# Designing a minibinder for a SpoVT-AbrB domain protein

How can a small helical protein cover a surface where greasy side chains lie beside charges and exposed backbone? Nonpolar groups gain from burial, while polar groups that lose their water need new partners. This is the problem posed by a SpoVT-AbrB domain-containing protein from unclassified Theionarchaea. All structures and binding outcomes here are computed, not measured, and may be mistaken.

Target sequence, possibly a single domain: MPQIVKGGKYVFGWSKVGTDGKIVIPPEAAEEYNLTTCTKVIVIPGSKSSGGFGLTTVERLQNTPLVGIANVFSQADVHIPEAKVVEINGRLCCWVELHDNSITIPEETLKNYGVNPGDLLLSVRGSHVNYLNRITKKGRKILPIQEQVSLALHQ

Starting binder, 83 residues: SSEYDELLDLVNQVTLEQLSKMGGEPEIMAAILLNMARQLIKKIKKLSPEEKARYEKLKPEVEKKFMDVAKVLQKDAEKEAAQ

The two are predicted to dock like this:
Amino acid sequence: MPQIVKGGKYVFGWSKVGTDGKIVIPPEAAEEYNLTTCTKVIVIPGSKSSGGFGLTTVERLQNTPLVGIANVFSQADVHIPEAKVVEINGRLCCWVELHDNSITIPEETLKNYGVNPGDLLLSVRGSHVNYLNRITKKGRKILPIQEQVSLALHQ
Amino acid sequence: SSEYDELLDLVNQVTLEQLSKMGGEPEIMAAILLNMARQLIKKIKKLSPEEKARYEKLKPEVEKKFMDVAKVLQKDAEKEAAQ
Repeated sequence: MPQIVKGGKYVFGWSKVGTDGKIVIPPEAAEEYNLTTCTKVIVIPGSKSSGGFGLTTVERLQNTPLVGIANVFSQADVHIPEAKVVEINGRLCCWVELHDNSITIPEETLKNYGVNPGDLLLSVRGSHVNYLNRITKKGRKILPIQEQVSLALHQ
Repeated sequence: SSEYDELLDLVNQVTLEQLSKMGGEPEIMAAILLNMARQLIKKIKKLSPEEKARYEKLKPEVEKKFMDVAKVLQKDAEKEAAQ
């Protein structure tokens, strides 16, 4: 069971959105959410105020309030193109493949989540979803890097 | 190579020079460093008793190396947030 760290939710790391929309997922998050073993990584909305999105899988959404999203993307003959946004129960969702712990989300698709190329995303644990929250310089609390590293070294 | 050799290879990557090559922003470098710290702990757990004893002799130096980098990254991240 992952340890609760000082300052709130468990932080897997940070990701930078490449100019081509490539986002390297922290290896620990990819492992914890089984992103490397599935065909489709599901993208769901995150914070509307600061921007961001969540990553998850069909399997992890089973038996959750988000099962409707899982049902849409679980079909054997999925006709939804990669990165094509669809609205499911009021949420703008899509799927993408993961390659080498990276996903690629086109800029036009990223706009649905308030994210732009060049943005920094903080990867944090959610109940069934790895949230990647957009970091803004203004108003964003800087994580206590020294404290977080010290806690990790003393697990 | 051995599990201990892999641990040493990981520790050798813990420098500002190496982290800057992997990510250019202080926050990204901090994420890499944090992940490296967590990977180090996982590798320590896989060591044999003899290898753990060898690591205990290095432990203060290894921890200082991580913390020295973390301190610099903290200052850089705070400086950028103030802009």

The binder presents its third and fourth helices to a site that includes the target's strand around W14 and its helix from I145 to H154. Each candidate mutates the working design, the best binder so far, and is compared with it.

## 1. I41T and A70V

Binder I41 rests on target L153, and binder A70 on target Q146 and V149. What follows from shrinking the first and enlarging the second?

Result: The candidate comes out behind in the prediction, with no reliable pose. Lost nonpolar surface or crowding could be responsible.

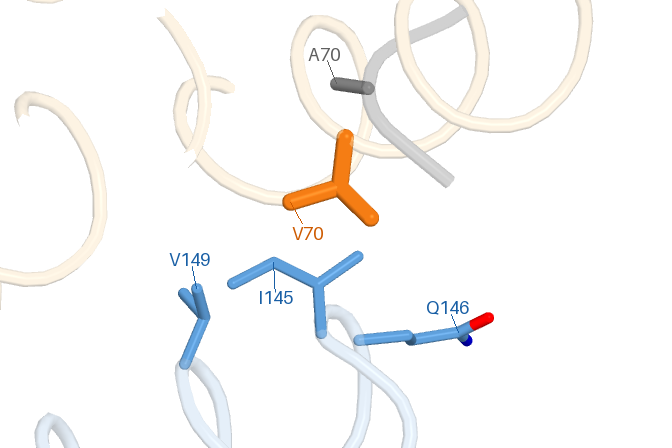
A70V beside target I145, Q146 and V149, with the old side chain gray, the new one orange and target residues blue. Each close-up shows one of several predicted models, with close polar atoms joined by dashes; the description keeps to bonds found in a majority of the models.

## 2. L16I

Binder L16, in the second helix, has no steady target contact. Does its branching matter?

Result: Predicted binding is about the same, so the working design stays. Isoleucine also makes no steady contact, although binder E63 now touches target L153.

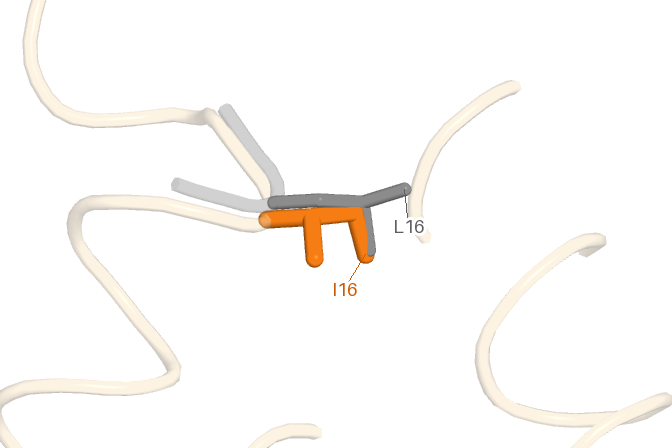
L16I, with no target residue near enough to draw.

## 3. L34K and Q74L

Binder L34 lies against target Q148 and V149, while binder Q74 hydrogen-bonds to the backbone of target L143, I145 and Q146. Can these positions trade polar and nonpolar character?

Result: Predicted binding is weaker, and the pose is uncertain. Lysine may bury a charge, and leucine cannot supply glutamine's side-chain hydrogen bonds.

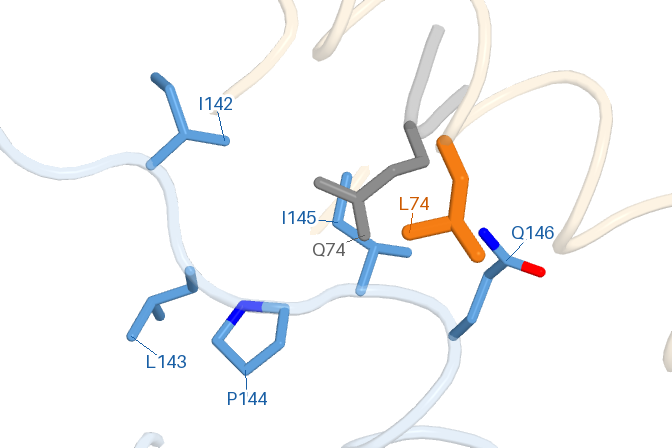
Q74L near target L143, P144, I145 and Q146.

## 4. F66I and A70Q

Binder F66 covers target V149 and L153, next to A70 on target Q146 and V149. How do a smaller hydrophobe and a longer polar neighbor fare?

Result: The pair is predicted to weaken binding and yields no trustworthy pose. Both mutations may disturb the packing around target V149.

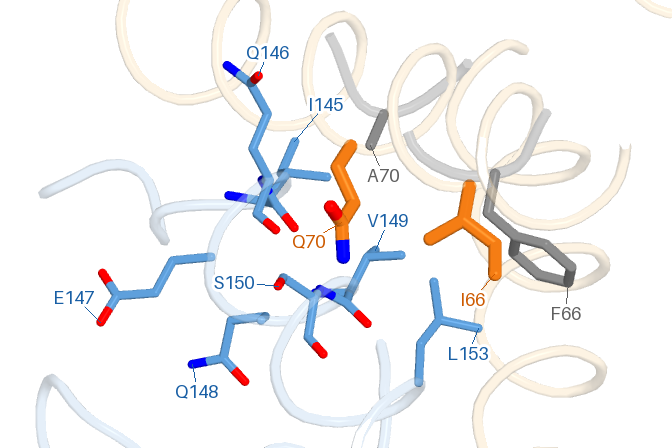
F66I and A70Q near target Q146, V149 and L153.

## 5. E27W and A70N

Binder E27 leans on target W14 and L120, and A70 on target Q146 and V149. What do an indole and an amide do there?

Result: This candidate falls behind in the prediction, without a settled placement. Either larger side chain might fit poorly, and their effects cannot be separated.

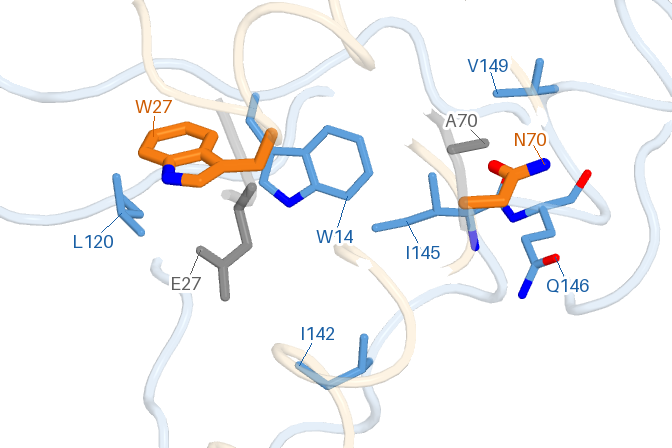
E27W and A70N with target W14, L120, Q146 and V149.

## 6. E27L

What if binder E27, against target W14 and L120, becomes leucine with nothing else changed?

Result: Predicted binding is much stronger, and this becomes the working design. L27 touches target W14, S15, K16 and L143. Binder I28, A31 and L34 also gain contacts with target V24, P26 and V11, respectively. A medium-sized hydrophobe probably suits this largely nonpolar patch better than a carboxylate, which is costly to strip of water.

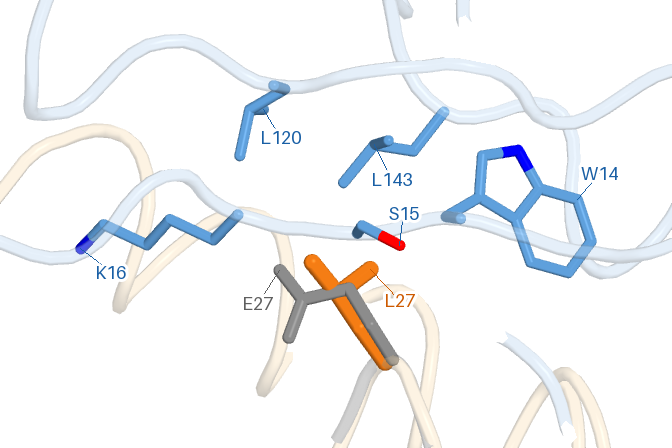
E27L among target W14, S15, K16, L120 and L143.

## 7. L33N and L34V

Binder L33 meets target V149, and L34 now meets target V11, W14 and Q148. Can asparagine and valine stand in?

Result: The candidate comes out far behind in the prediction and has no dependable pose. Together the mutations plausibly strip nonpolar surface from the middle of the interface.

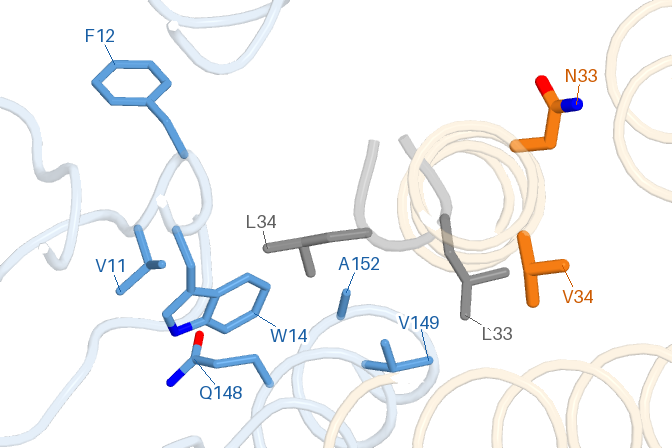
L33N and L34V near target V11, W14, Q148 and V149.

## 8. E78A and Q83P

Binder E78 only grazes target K141, I142 and L143, and the terminal Q83 has no steady partner. What happens when both change?

Result: Predicted binding is weaker. Neither new residue holds a target contact. Lost attraction to target K141 is conceivable, but the contacts offer no clear explanation.

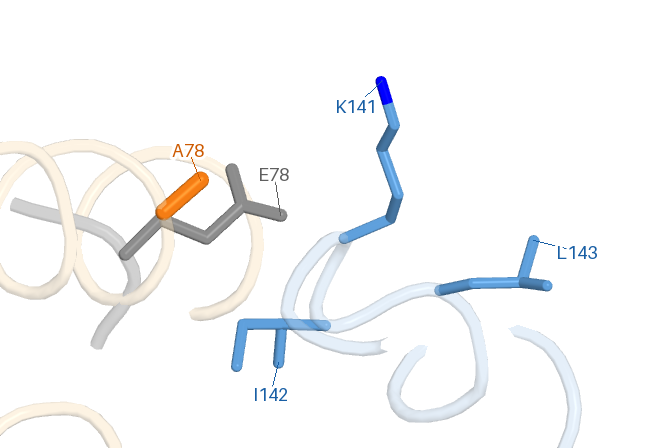
E78A near target K141, I142 and L143.

## 9. A37V

Binder A37 sits against target L153. How does a branched side chain fare here?

Result: Valine is predicted to weaken binding. It touches target A152 as well as L153, but binder F66 loses target V149. The added bulk may displace neighboring packing, and valine also suits a helix less well than alanine.

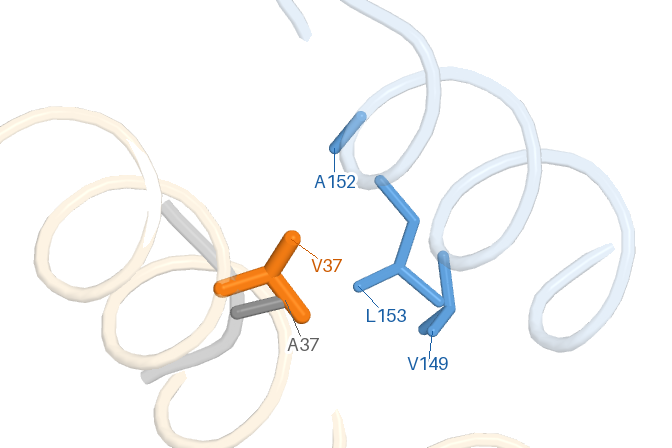
A37V beside target V149, A152 and L153.

## 10. I41G and Q74L

Binder I41 now contacts target L153 and Q155, and Q74 still bonds to the target backbone. What do glycine and leucine make of these sites?

Result: Predicted binding is far weaker, with no credible pose. Glycine removes packing and may loosen the helix, while leucine gives up hydrogen bonds. Either could contribute.

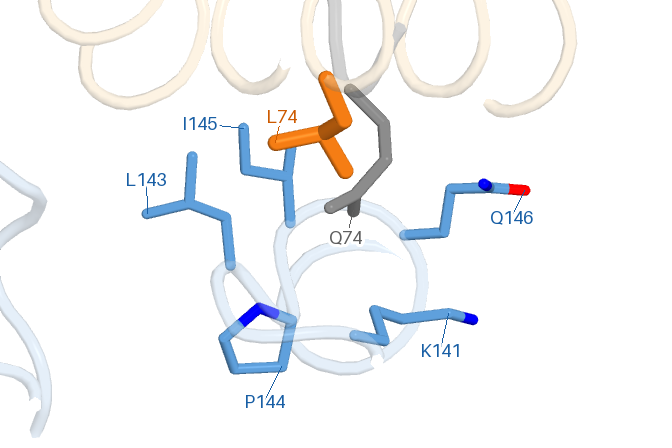
Q74L beside target L143, I145 and Q146.

## 11. L33R and E80D

Binder L33 touches target V149, and E80 forms a hydrogen bond involving backbone with target K16. What is the effect of adding a positive charge and shortening an acid?

Result: The prediction puts this candidate far behind and leaves its placement unresolved. Arginine may be ill suited to target V149, though aspartate could share the blame.

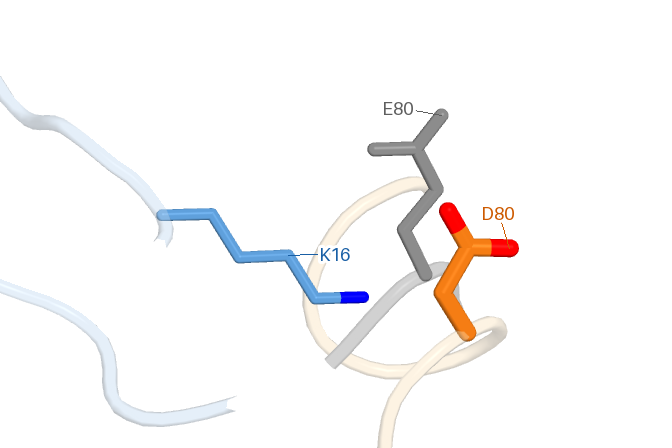
E80D with target K16.

## 12. A70I and A77P

Binder A70 faces target Q146 and V149, while A77 brushes target L143 and I145. How does the fourth helix respond to isoleucine and proline?

Result: The mutations are predicted to weaken binding sharply, and no convincing pose emerges. Proline probably disrupts the helix, and isoleucine may crowd the target.

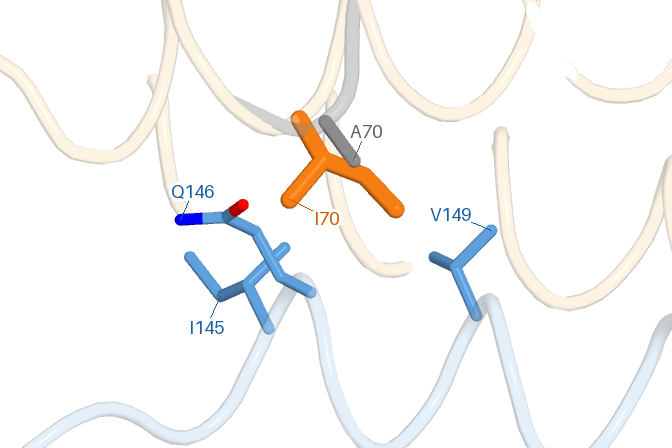
A70I near target I145, Q146 and V149.

## 13. R38K and K71R

Binder R38 hydrogen-bonds to target Y10 and the backbone of V11, and forms a salt bridge with target E28. Binder K71 lies on target Q146. Does exchanging the basic side chains matter?

Result: The candidate comes out ahead in the prediction and becomes the working design, retaining E27L. K38 keeps those polar bonds and packs against target F12 and E28, while R71 stays on target Q146.

Elsewhere, binder E25 regains a salt bridge with target K16, and binder A31 meets target W14. Binder L27 trades its packing on target W14 and K16 for a backbone hydrogen bond with W14, and binder I28 leaves target V24. Slimmer lysine may let the helix settle differently, but neither mutation is tested alone.

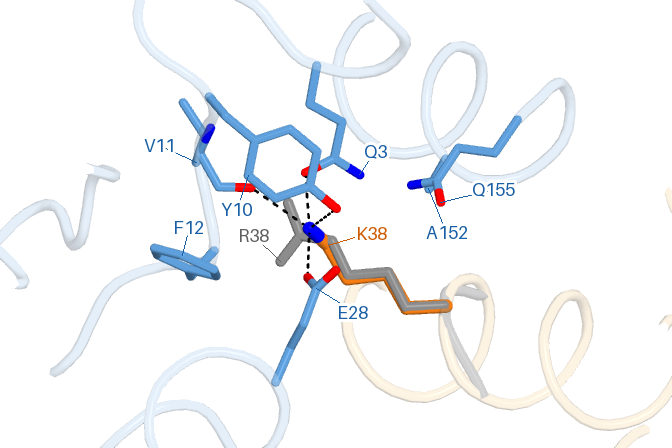
R38K among target Y10, V11, F12 and E28.

## 14. A37G and R71F

Binder A37 contacts target L153, and R71 contacts target Q146. What comes of removing a methyl group and introducing a ring?

Result: Predicted binding is much weaker. G37 scarcely reaches target A152 and L153, while F71 remains on target Q146. Lost packing, a more flexible helix or the missing charge could each matter.

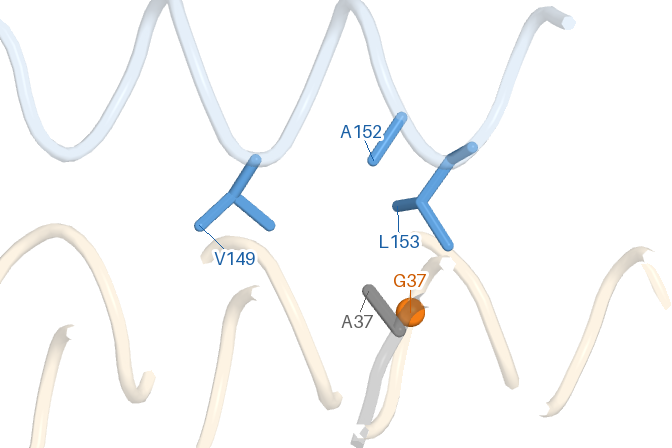
A37G near target V149, A152 and L153.

## 15. F66M

Binder F66 spans target V149 and L153. Can a flexible hydrophobe do the same job?

Result: The prediction is essentially level, and the working design keeps phenylalanine. Methionine touches only target L153, which suggests that the ring is not essential.

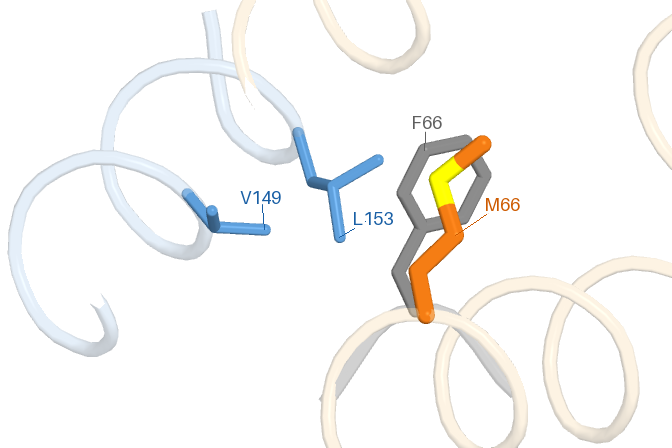
F66M beside target V149 and L153.

## 16. L27Y and A31G

Binder L27 has its backbone bond with target W14 and rests on target R140, while binder A31 lies against W14. How do tyrosine and glycine compare?

Result: They come out far behind in the prediction. Y27 packs against target W14, L120 and L143, but the backbone bond is gone. G31 hardly touches W14, and binder A81 loses target K141. The ring may shift the helix, or glycine may destabilize it.

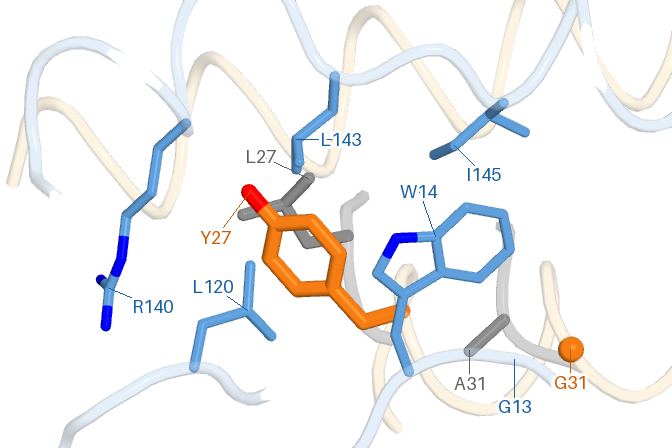
L27Y and A31G near target W14, L120, R140 and L143.

## 17. K42H and R71V

Binder K42 forms a salt bridge with target E31, and R71 lies along target Q146. What if both become shorter and largely uncharged?

Result: This is predicted to weaken binding greatly. H42 has no steady partner, V71 still touches target Q146, and binder L34 loses target V149. The missing salt bridge is a plausible cause, though not an isolated one.

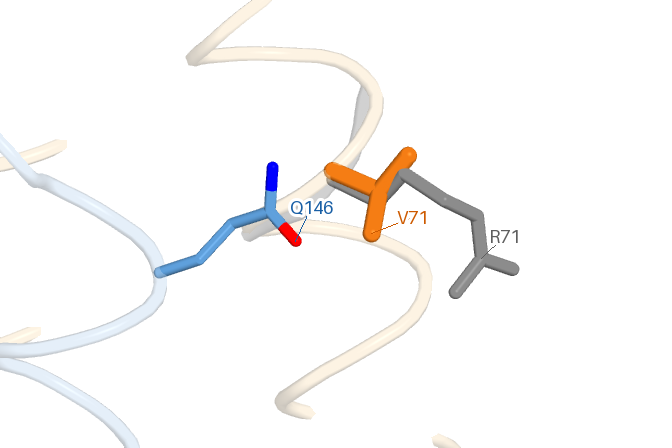
R71V beside target Q146.

## 18. A37F and L73V

Binder A37 meets target L153, and L73 lightly touches target I145. How do a larger and a smaller hydrophobe perform?

Result: Predicted binding is far weaker, and the pose is unreliable. As with valine, bulk at position 37 may obstruct close approach, although L73V could also contribute.

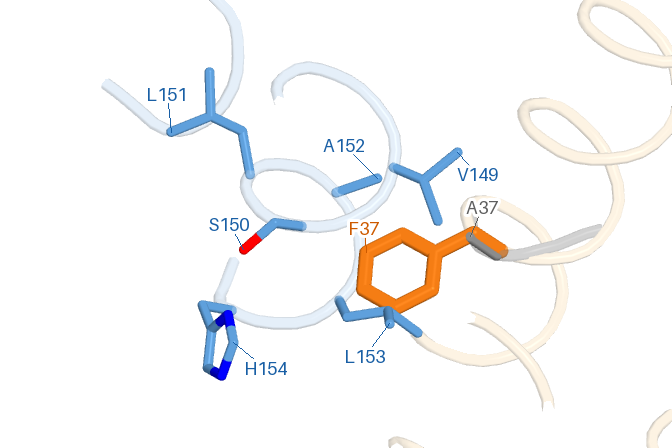
A37F near target V149, A152 and L153.

## What this target wants

The best design overall is candidate 13, carrying E27L, R38K and K71R. Its predicted binding is far stronger than the starting binder's, and its interface is modelled with confidence.

Final sequence: SSEYDELLDLVNQVTLEQLSKMGGEPLIMAAILLNMAKQLIKKIKKLSPEEKARYEKLKPEVEKKFMDVARVLQKDAEKEAAQ

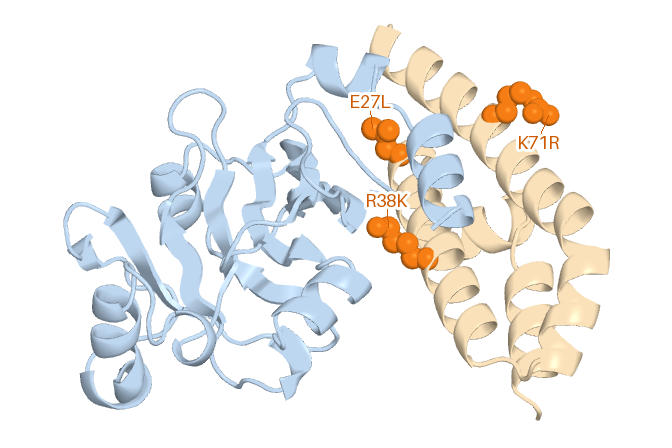
The final complex, with the target pale blue, the binder pale orange and the mutated side chains as orange spheres.

The predictions favor a closely fitted nonpolar core with polar anchors around it. The clearest gain comes from leucine replacing glutamate at binder position 27, near target W14. Binder L33, L34, I41, F66 and M67 cover the target helix around V149 and L153, and methionine serves about equally at 66. Alanine is favored at 37 and appears suitable at 31 and 70, though those two change only alongside other mutations.

The favored polar anchors are binder K38 at target Y10, V11 and E28, binder K42 at target E31, binder E25 at target K16, and binder Q74 at the target backbone. Binder R71 on target Q146 completes this arrangement.

Mostly on the evidence of paired mutations, the predictions argue against extra bulk at 37 or 70, polar or charged residues at 33 and 34, glycine or proline within the contact helices, and removing the polar partners at 42 and 74.